Refining a nanobody against 2-C-methyl-D-erythritol 2,4-cyclodiphosphate synthase

The target is bacterial 2-C-methyl-D-erythritol 2,4-cyclodiphosphate synthase: MIKVAIGQDSHRFEPEGSGKKLVLGGITIDGCPGLEGNSDADVVLHALTNAVSGITCVNILGEVADRMCREGITDSRAYLREALRHMKKEARILHVSISIEALRPKLSPHIERMRTSLAGLLGIEPGSIGITATTGEGLTEFGKGNGIFCTVILTADVPAE

The starting nanobody, numbered sequentially along its chain: QVQLQESGGGLVQAGGSLRLSCAASGRTIGIFVYGWFRQAPGKEREFVAAVDDIFGKTYNADSVKGRFTISRDNAKNTVSLQMNSLKPEDTAVYYCAATREDKLKLENVDYWGQGTQVTVSS

Modelled complex:
Amino acid sequence: MIKVAIGQDSHRFEPEGSGKKLVLGGITIDGCPGLEGNSDADVVLHALTNAVSGITCVNILGEVADRMCREGITDSRAYLREALRHMKKEARILHVSISIEALRPKLSPHIERMRTSLAGLLGIEPGSIGITATTGEGLTEFGKGNGIFCTVILTADVPAE
Amino acid sequence: QVQLQESGGGLVQAGGSLRLSCAASGRTIGIFVYGWFRQAPGKEREFVAAVDDIFGKTYNADSVKGRFTISRDNAKNTVSLQMNSLKPEDTAVYYCAATREDKLKLENVDYWGQGTQVTVSS
């Protein structure tokens, strides 16, 4: 059975000089402030985690992730793993489409690294992960450089119940 | 639905080296730890090494610590076991294993390979 789900997330940038690293799609990007949050605030992994929860109907971001974070687990790859734990053994992720709205950082130099990182986390080929970015013509707070917005569409083949 | 295929086994003299490889295919979603077990004739299957597929942390049994190194190549979807300073007591069938749990233990293995023979002669 083919199921499709969407996940979203957004985070505001830390103030200049905070020292927090920017992590997107499981990779660290230099030359840009990190994102606000109790975790590493990887907005791409958070949106992806929400998309997986859209397939499994088990919410991880919120109570579960907040508890993990209070216990010292701040790497968002752990939240994604928790969501993936609820996927049926016979399920397959077929394709992931990711849209990022941000003024900064410039994302094109990092897209291949992000695709490779996400493919490893999901157990799929990088060719099954599409990443696009836009500034939205500066019409939004994200396009004005105040944060990053990410939307993920995920297609899965899930065994019948 | 997940298939694990070992390769690289064989006969080697004591003190030598071998590199085992395990190719994973099929529906690998939600597999968190890959590793190796081994079984010598007349003995129970025992843990050798494991690697966390997401965080990259490795774990070795005490009997092989410092001699065996496990690694994961996500691009090739393979797990390798570099075995150095081999001893006759390392002679066993080596099995690739995978789990959907956070640690690889004999009781929680979800998928097994068919095994590859390693023989270390004196």
């Amino acid at each position: 059975m083919i199921k499709v789900a969407i996940g979203q997330d957004s985070h505001r940038f830390e103030p200049e000089g905070s020292g927090k690293k920017l992590v997107l799609g499981g990779i660290t990007i230099d030359g840009c402030p990190g994102l606000e949050g109790n975790s590493d605030a990887d907005v791409v992994l958070h949106a992806l985690t929400n998309a997986v929860s859209g397939i499994t109907c088990v919410n991880i971001l919120g109570e579960v992730a907040d508890r993990m974070c209070r216990e010292g687990i701040t790497d968002s790859r752990a939240y994604l793993r928790e969501a993936l734990r609820h996927m049926k053994k016979e399920a397959r992720i077929l394709h992931v489409s990711i849209s990022i709205e941000a003024l900064r950082p410039k994302l094109s130099p990092h897209i291949e690294r992000m695709r490779t990182s996400l493919a490893g986390l999901l157990g799929i080929e990088p060719g099954s992960i599409g990443i696009t970015a836009t500034t939205g013509e500066g019409l939004t707070e994200f396009g004005k450089g105040n944060g990053i917005f990410c939307t993920v569409i995920l297609t899965a083949d899930v065994p019948a119940e | 639905q997940v298939q694990l295929q070992e390769s690289g086994g064989g006969l080697v003299q004591a003190g030598g080296s071998l590199r085992l490889s395990c190719a994973a295919s099929g529906r690998t979603i939600g597999i968190f730890v890959y590793g190796w077990f081994r079984q010598a004739p007349g003995k129970e299957r025992e843990f050798v090494a494991a690697v966390d597929d997401i965080f990259g942390k490795t774990y070795n049994a005490d009997s092989v610590k410092g001699r065996f190194t496990i690694s994961r190549d996500n691009a090739k979807n393979t797990v390798s076991l570099q075995m150095n300073s081999l001893k006759p007591e390392d002679t066993a069938v080596y099995y690739c294993a995978a789990t959907r749990e956070d640690k690889l233990k004999l009781e929680n293995v979800d998928y097994w390979g068919q095994g590859t023979q390693v023989t270390v002669s004196s």

All structures and binding outcomes here are computed, and none is measured.

What happens with Phe32→Trp/Asp52→Ser in the binder? Phe32 in CDR1 rests against the target's Arg81 and Arg85, and Asp52 in CDR2 forms a salt bridge with Arg81.

Prediction: The variant ranks lower than the starting design and has no reliable pose. Losing an acid beside these arginines may matter, as may the larger ring.

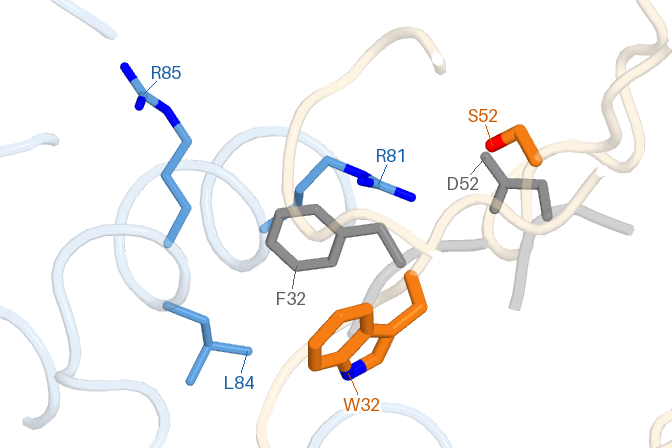
Phe32→Trp/Asp52→Ser near target Arg81, Leu84 and Arg85, with old side chains gray, new ones orange and target residues blue. These views use one predicted model apiece and draw its polar contacts as dashes; the text counts only contacts that most of the models share.

How does Ile29→Gln/Phe32→Ala fare? Ile29 in CDR1 touches target Met87 and Ile93, while Phe32 meets the two arginines.

Prediction: The modelled interface deteriorates sharply, and the binder's placement is uncertain. Both swaps remove hydrophobic surface, a plausible cause.

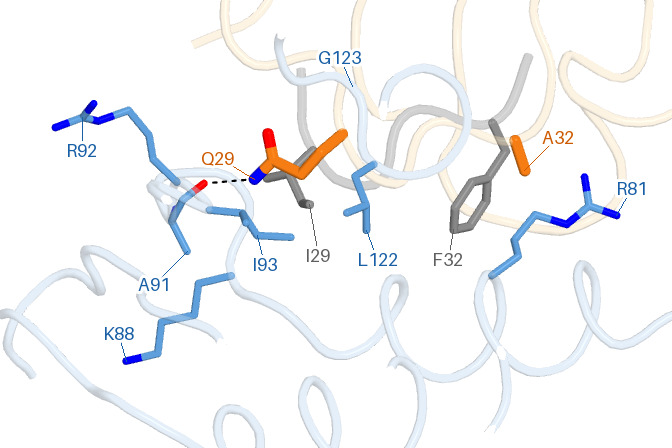
Ile29→Gln/Phe32→Ala with target Arg81, Ala91, Ile93 and Leu122.

What about Ile31→Thr/Ile54→Leu? Ile31 in CDR1 has no steady contact. Ile54 in CDR2 lies against target Arg77, Arg81 and Leu121, and its backbone hydrogen-bonds to Arg77.

Prediction: Predicted affinity increases greatly, and both swaps are kept. Thr31 touches target Leu121, while Leu54 retains packing against Arg77 and Arg81. The binder's Arg27 leaves the like-charged target Arg92 for a salt bridge with Glu125, Thr28 bonds to the backbone of target Lys89, and Ile29 reaches target Ala91, although Phe32 loses target Arg81. CDR1 seems to settle into a better fit, but this variant cannot separate the two swaps.

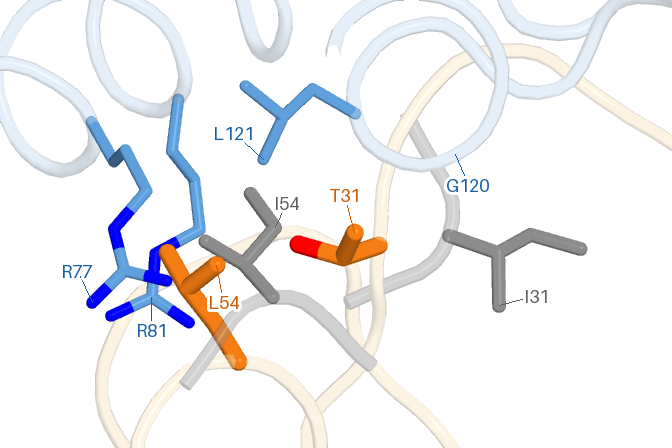
Ile31→Thr/Ile54→Leu with target Arg77, Arg81, Gly120 and Leu121.

What follows from Ile29→Val/Thr31→Lys/Phe55→Ile/Arg100→Ser? Ile29 now nestles among target Leu84, Met87, Ala91, Arg92 and Ile93. Thr31 touches target Leu121, and Phe55 in CDR2 covers target Asp75 and Ala78. Arg100 in CDR3 bonds to the target backbone at Leu84 and Met87 and leans on Arg85 and Lys89.

Prediction: This ranks far below the best design so far, with no dependable pose. Smaller side chains may sacrifice packing and hydrogen bonds, and lysine adds positive charge near an already basic surface.

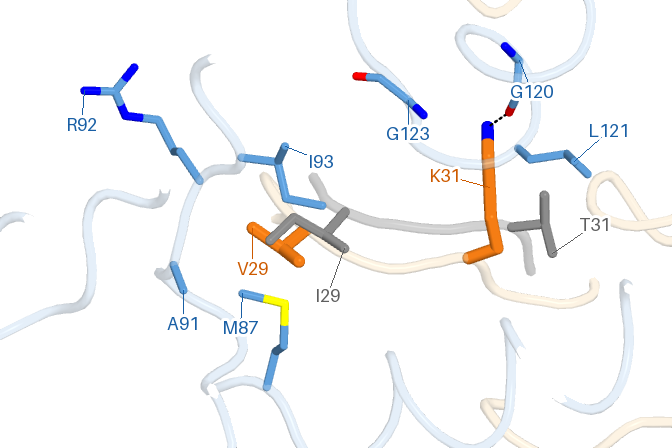
Ile29→Val/Thr31→Lys with target Met87, Ala91, Ile93 and Leu121.

How does Thr28→Phe/Asp52→Tyr/Leu54→Phe/Tyr111→Val compare? Thr28 bonds to the backbone of target Lys89, which Tyr111 in CDR3 grazes. Asp52 pairs with target Arg81, and Leu54 contacts target Arg77 and Arg81.

Prediction: The combination is expected to hurt badly, and no clear binding arrangement emerges. The new aromatic rings may crowd the interface, and tyrosine cannot replace the salt bridge.

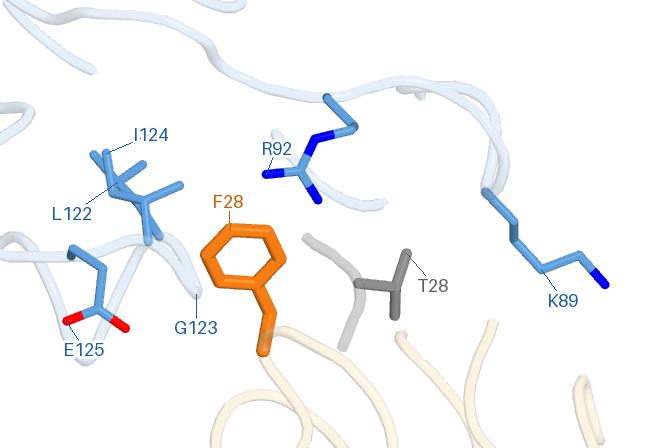
Thr28→Phe near target Lys89, Arg92 and Glu125, with the variant laid onto the earlier design's pose.

What does Lys105→Arg do? This CDR3 lysine has no steady contact with the target.

Prediction: The ranking is about the same, and the swap is not kept. Arginine preserves the charge and also finds no lasting partner, which probably explains the result.

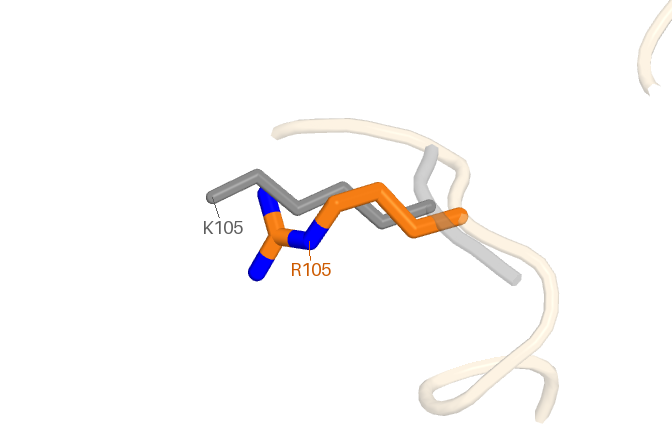
Lys105→Arg, with no target residue close enough to draw.

And Asp102→Ser/Lys105→Arg? Asp102 in CDR3 now only brushes target Arg81, and Lys105 has no regular partner.

Prediction: Predicted affinity is essentially unchanged, so neither swap is adopted. Ser102 also brushes target Arg81, and Phe55 gains packing there. The acid at 102, which forms salt bridges in the starting design, appears dispensable in this pose.

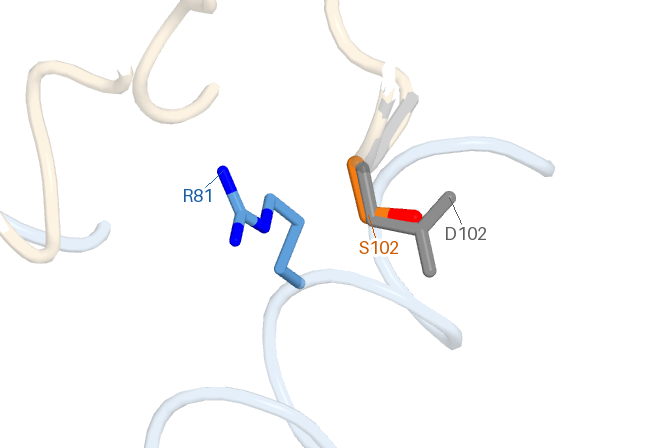
Asp102→Ser beside target Arg81.

What comes of Phe55→Gln/Asp110→Gln? Phe55 lies on target Asp75 and Ala78, while Asp110 in CDR3 packs against target Lys89 and forms a salt bridge with it.

Prediction: The modelled interface deteriorates greatly. Gln55 only skims target Asp75, and Gln110 target Lys89. Thr31 gains a hydrogen bond to target Arg81, but Arg27 trades target Glu125 for Arg92, Thr28 loses its backbone partner, and Arg100 leaves target Arg85. Removing both ring and charge probably loosens the wider fit.

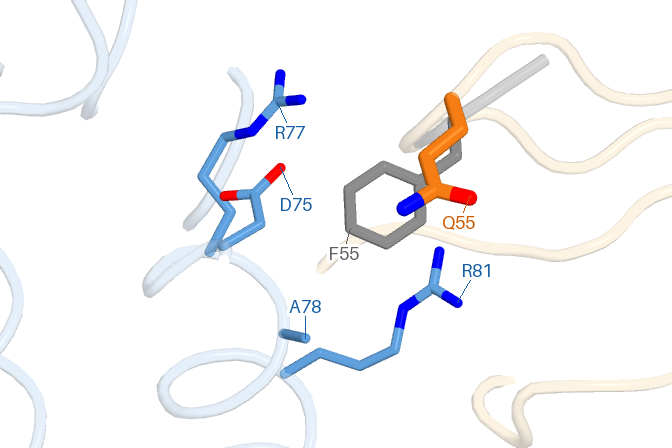
Phe55→Gln with target Asp75, Arg77, Ala78 and Arg81.

How does Leu54→Asp fare? The leucine sits against target Arg77 and Arg81.

Prediction: Predicted affinity decreases steeply, leaving no trustworthy pose. An acid might seem a natural partner for arginines, but their side chains also have hydrocarbon stretches, and this spot appears to favor nonpolar packing against those.

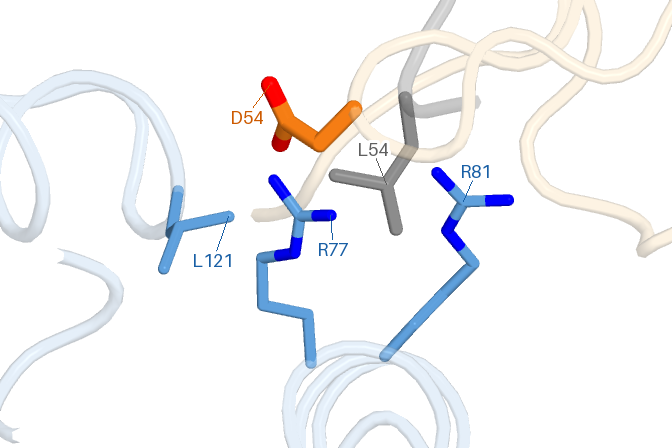
Leu54→Asp with target Arg77, Arg81 and Leu121.

What happens with Ile29→Arg/Gly30→Arg/Val33→Ala/Asp102→Gln? Ile29 occupies the pocket around target Leu84, Met87 and Ile93, and Gly30 shares a backbone hydrogen bond with target Leu122. Val33 and Asp102 graze target Arg81.

Prediction: These swaps are expected to hurt severely, and the pose is unresolved. A charged arginine probably suits the largely hydrophobic pocket poorly, and another may not fit in glycine's place.

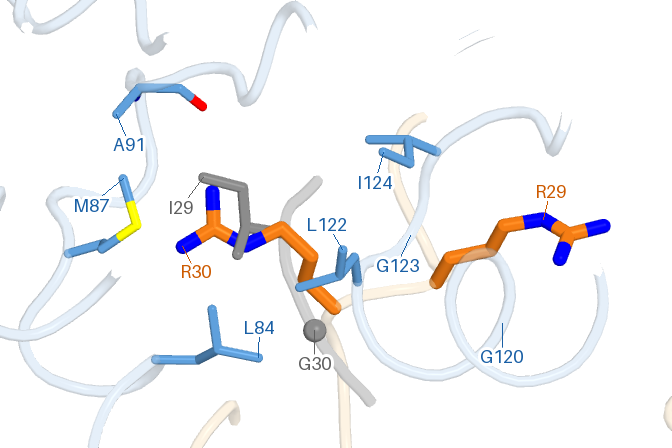
Ile29→Arg/Gly30→Arg near target Leu84, Met87 and Leu122, with the variant laid onto the earlier design's pose.

What about Arg27→Lys/Leu54→Lys? Arg27 forms the salt bridge with target Glu125, and Leu54 contacts target Arg77 and Arg81.

Prediction: The variant ranks much lower and cannot be placed with confidence. The target arginines may repel the binder's Lys54, and Lys27 may reach its partner less well.

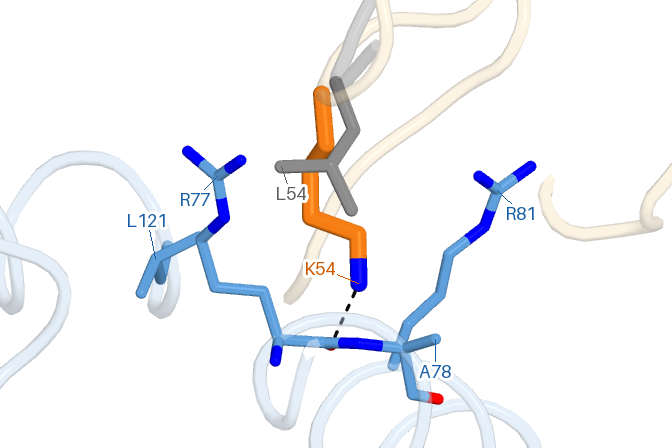
Leu54→Lys with target Arg77, Ala78, Arg81 and Leu121.

How does Phe32→Ile/Glu101→Asp/Asp102→Ser/Lys103→Ile compare? Glu101 in CDR3 rests on target Arg85 and forms a salt bridge with it. Asp102 brushes target Arg81, while Phe32 and Lys103 have no lasting contacts.

Prediction: The modelled interface improves, and all four swaps carry forward. Asp101 keeps the salt bridge, Ser102 skims target Arg81, and neither isoleucine finds a steady partner. Asp110 exchanges its salt bridge with target Lys89 for a hydrogen bond from its own backbone. Subtle changes in loop shape may be responsible, but the contacts single out no swap.

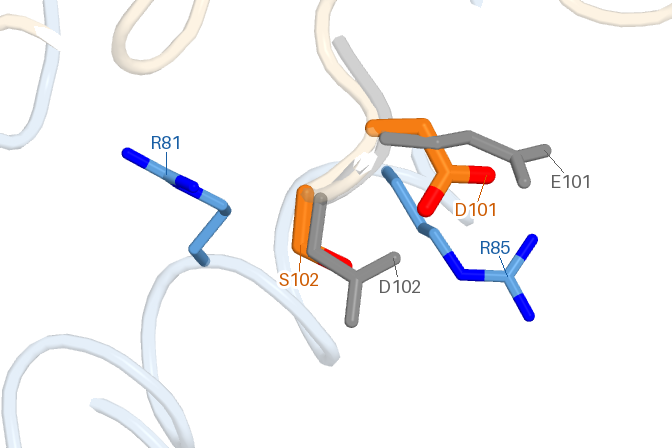
Glu101→Asp/Asp102→Ser with target Arg81 and Arg85.

What follows from Gly30→Ser/Leu54→Ile/Phe55→Pro/Asp101→Glu? Gly30 bonds to the backbone of target Leu122, Leu54 meets target Arg77 and Arg81, Phe55 covers target Asp75 and Ala78, and Asp101 pairs with target Arg85.

Prediction: Predicted affinity decreases sharply, with no reliable placement. Proline removes a ring's broad surface and restricts the CDR2 backbone, while serine may disturb CDR1.

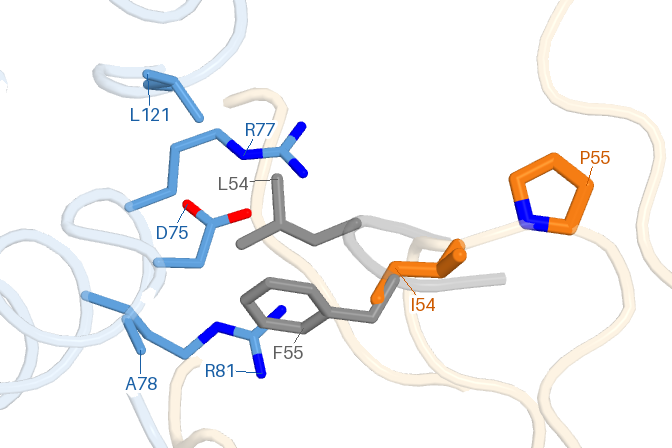
Leu54→Ile/Phe55→Pro near target Asp75, Arg77, Ala78 and Arg81, with the variant laid onto the earlier design's pose.

And Thr31→Glu/Asp101→Glu? Thr31 now hydrogen-bonds to target Arg81 as well as touching Leu121, and Asp101 pairs with target Arg85.

Prediction: This ranks far lower than the best design so far. Glu31 still touches target Leu121 but lacks the bond to Arg81, while Glu101 retains the salt bridge. At target Lys89, the binder's Asp110 reverts to a salt bridge and Tyr111 loses its packing. Since Glu101 is tolerated in earlier designs, the longer, charged residue at 31 is the likelier cause.

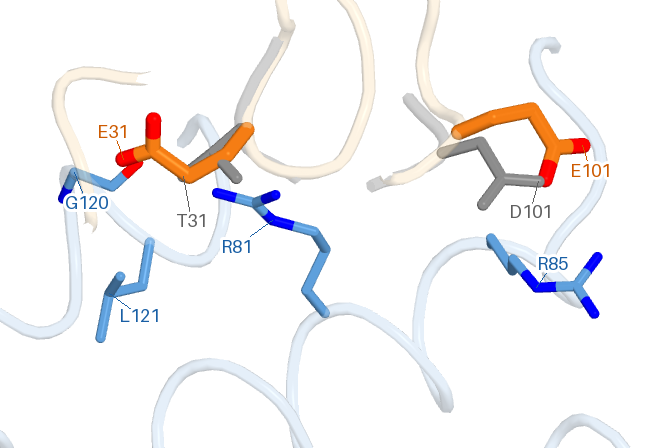
Thr31→Glu/Asp101→Glu with target Arg81, Arg85, Gly120 and Leu121.

What does Leu54→Ile do alone? It restores the starting residue where leucine lies against target Arg77 and Arg81.

Prediction: The swap is expected to hurt. Ile54 touches target Arg77 and Leu121 but no longer Arg81. The two side chains are equal in size, so leucine's branching probably fits better, which suggests that it contributes to the earlier gain alongside Thr31.

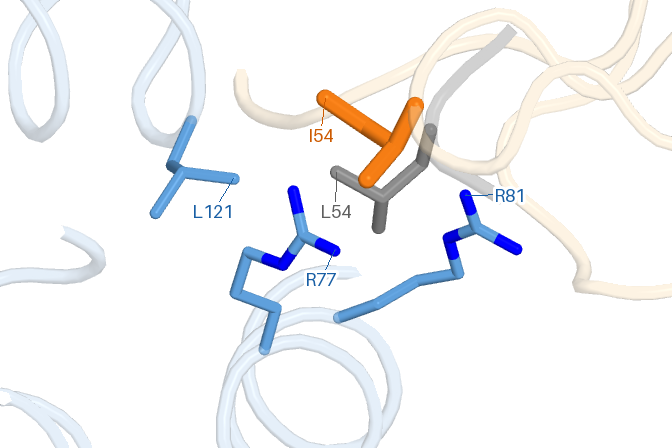
Leu54→Ile with target Arg77, Arg81 and Leu121.

What comes of Ile29→Phe/Phe55→Pro? Ile29 sits among target Leu84, Met87, Ala91, Arg92 and Ile93, and Phe55 rests on target Asp75 and Ala78.

Prediction: The modelled interface deteriorates greatly, and no convincing pose remains. Phenylalanine may be too bulky for the pocket, though proline at 55 could equally be responsible.

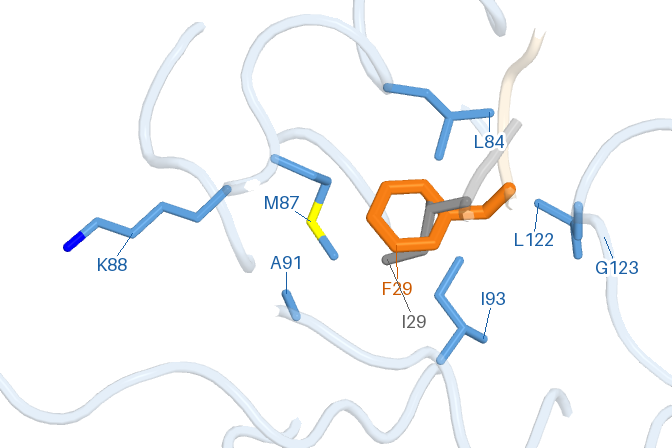
Ile29→Phe with target Leu84, Met87, Ala91 and Ile93.

How does Leu104→Pro fare? This CDR3 leucine makes no consistent contact with the target.

Prediction: The variant ranks higher and becomes the best design so far. Pro104 has no steady partner either, although Leu54 gains packing against target Leu121. Direct contacts do not explain the result; proline may stiffen CDR3 in a useful shape.

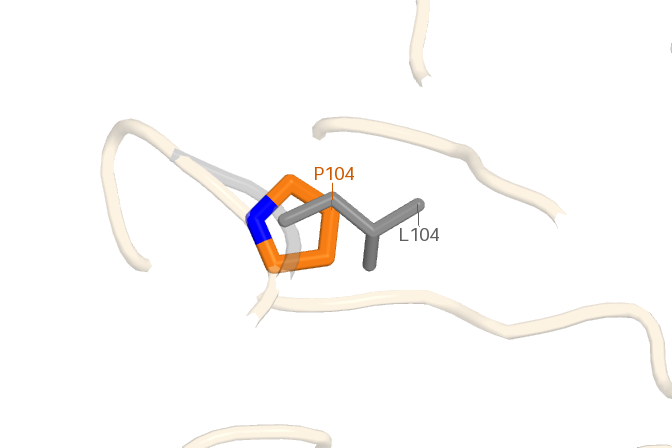
Leu104→Pro, with no target residue close enough to draw.

What about Gly30→Ser? The glycine's backbone hydrogen-bonds to that of target Leu122.

Prediction: Predicted affinity decreases greatly. Ser30 bonds instead to the backbone of target Gly120, through both its backbone and its hydroxyl. Arg27, Ile29 and Thr31 pick up contacts with target Ile124, Gly123 and Arg81, respectively, but Ile29 loses target Leu84, Met87 and Ala91. Even a small side chain seems to shift the loop and draw Ile29 from its pocket.

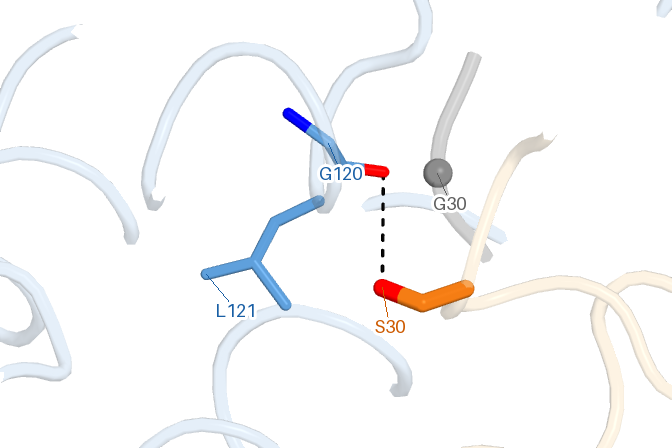
Gly30→Ser near target Gly120 and Leu121, with the old binder laid onto the new pose.

The best design overall carries Ile31→Thr/Phe32→Ile/Ile54→Leu/Glu101→Asp/Asp102→Ser/Lys103→Ile/Leu104→Pro. It ranks far higher than the start and has a confidently predicted interface. Its sequence is: QVQLQESGGGLVQAGGSLRLSCAASGRTIGTIVYGWFRQAPGKEREFVAAVDDLFGKTYNADSVKGRFTISRDNAKNTVSLQMNSLKPEDTAVYYCAATRDSIPKLENVDYWGQGTQVTVSS

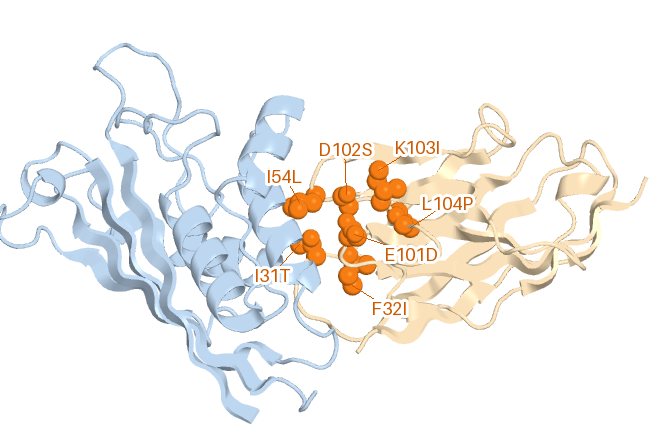
The final complex, with the target pale blue, the binder pale orange and side chains that differ from the start as orange spheres.

What does this target want from a binder? In CDR1, the predictions favor isoleucine at 29 for the pocket around target Leu84, Met87 and Ile93, and glycine at 30 against the backbone of target Leu122. They also favor a small, polar Thr31 beside target Arg81 and Leu121, and Arg27 paired with target Glu125.

Along the target's arginine-rich helix, they favor acids at binder positions 52 and 101 for target Arg81 and Arg85, with nonpolar Leu54 and aromatic Phe55 packing around target Arg77 and Ala78. In CDR3, Arg100 bonds to the target backbone, Asp110 and Tyr111 meet target Lys89, and Pro104 is expected to help indirectly. Position 102 needs no acid, and 105 accepts lysine or arginine.

The predictions argue most clearly against serine at 30 and aspartate at 54, and less strongly against isoleucine at 54. On the weaker evidence of combined swaps, they also discourage changing the size or polarity of Ile29, placing a charge at 31, and giving up Asp52, Phe55 or Arg100.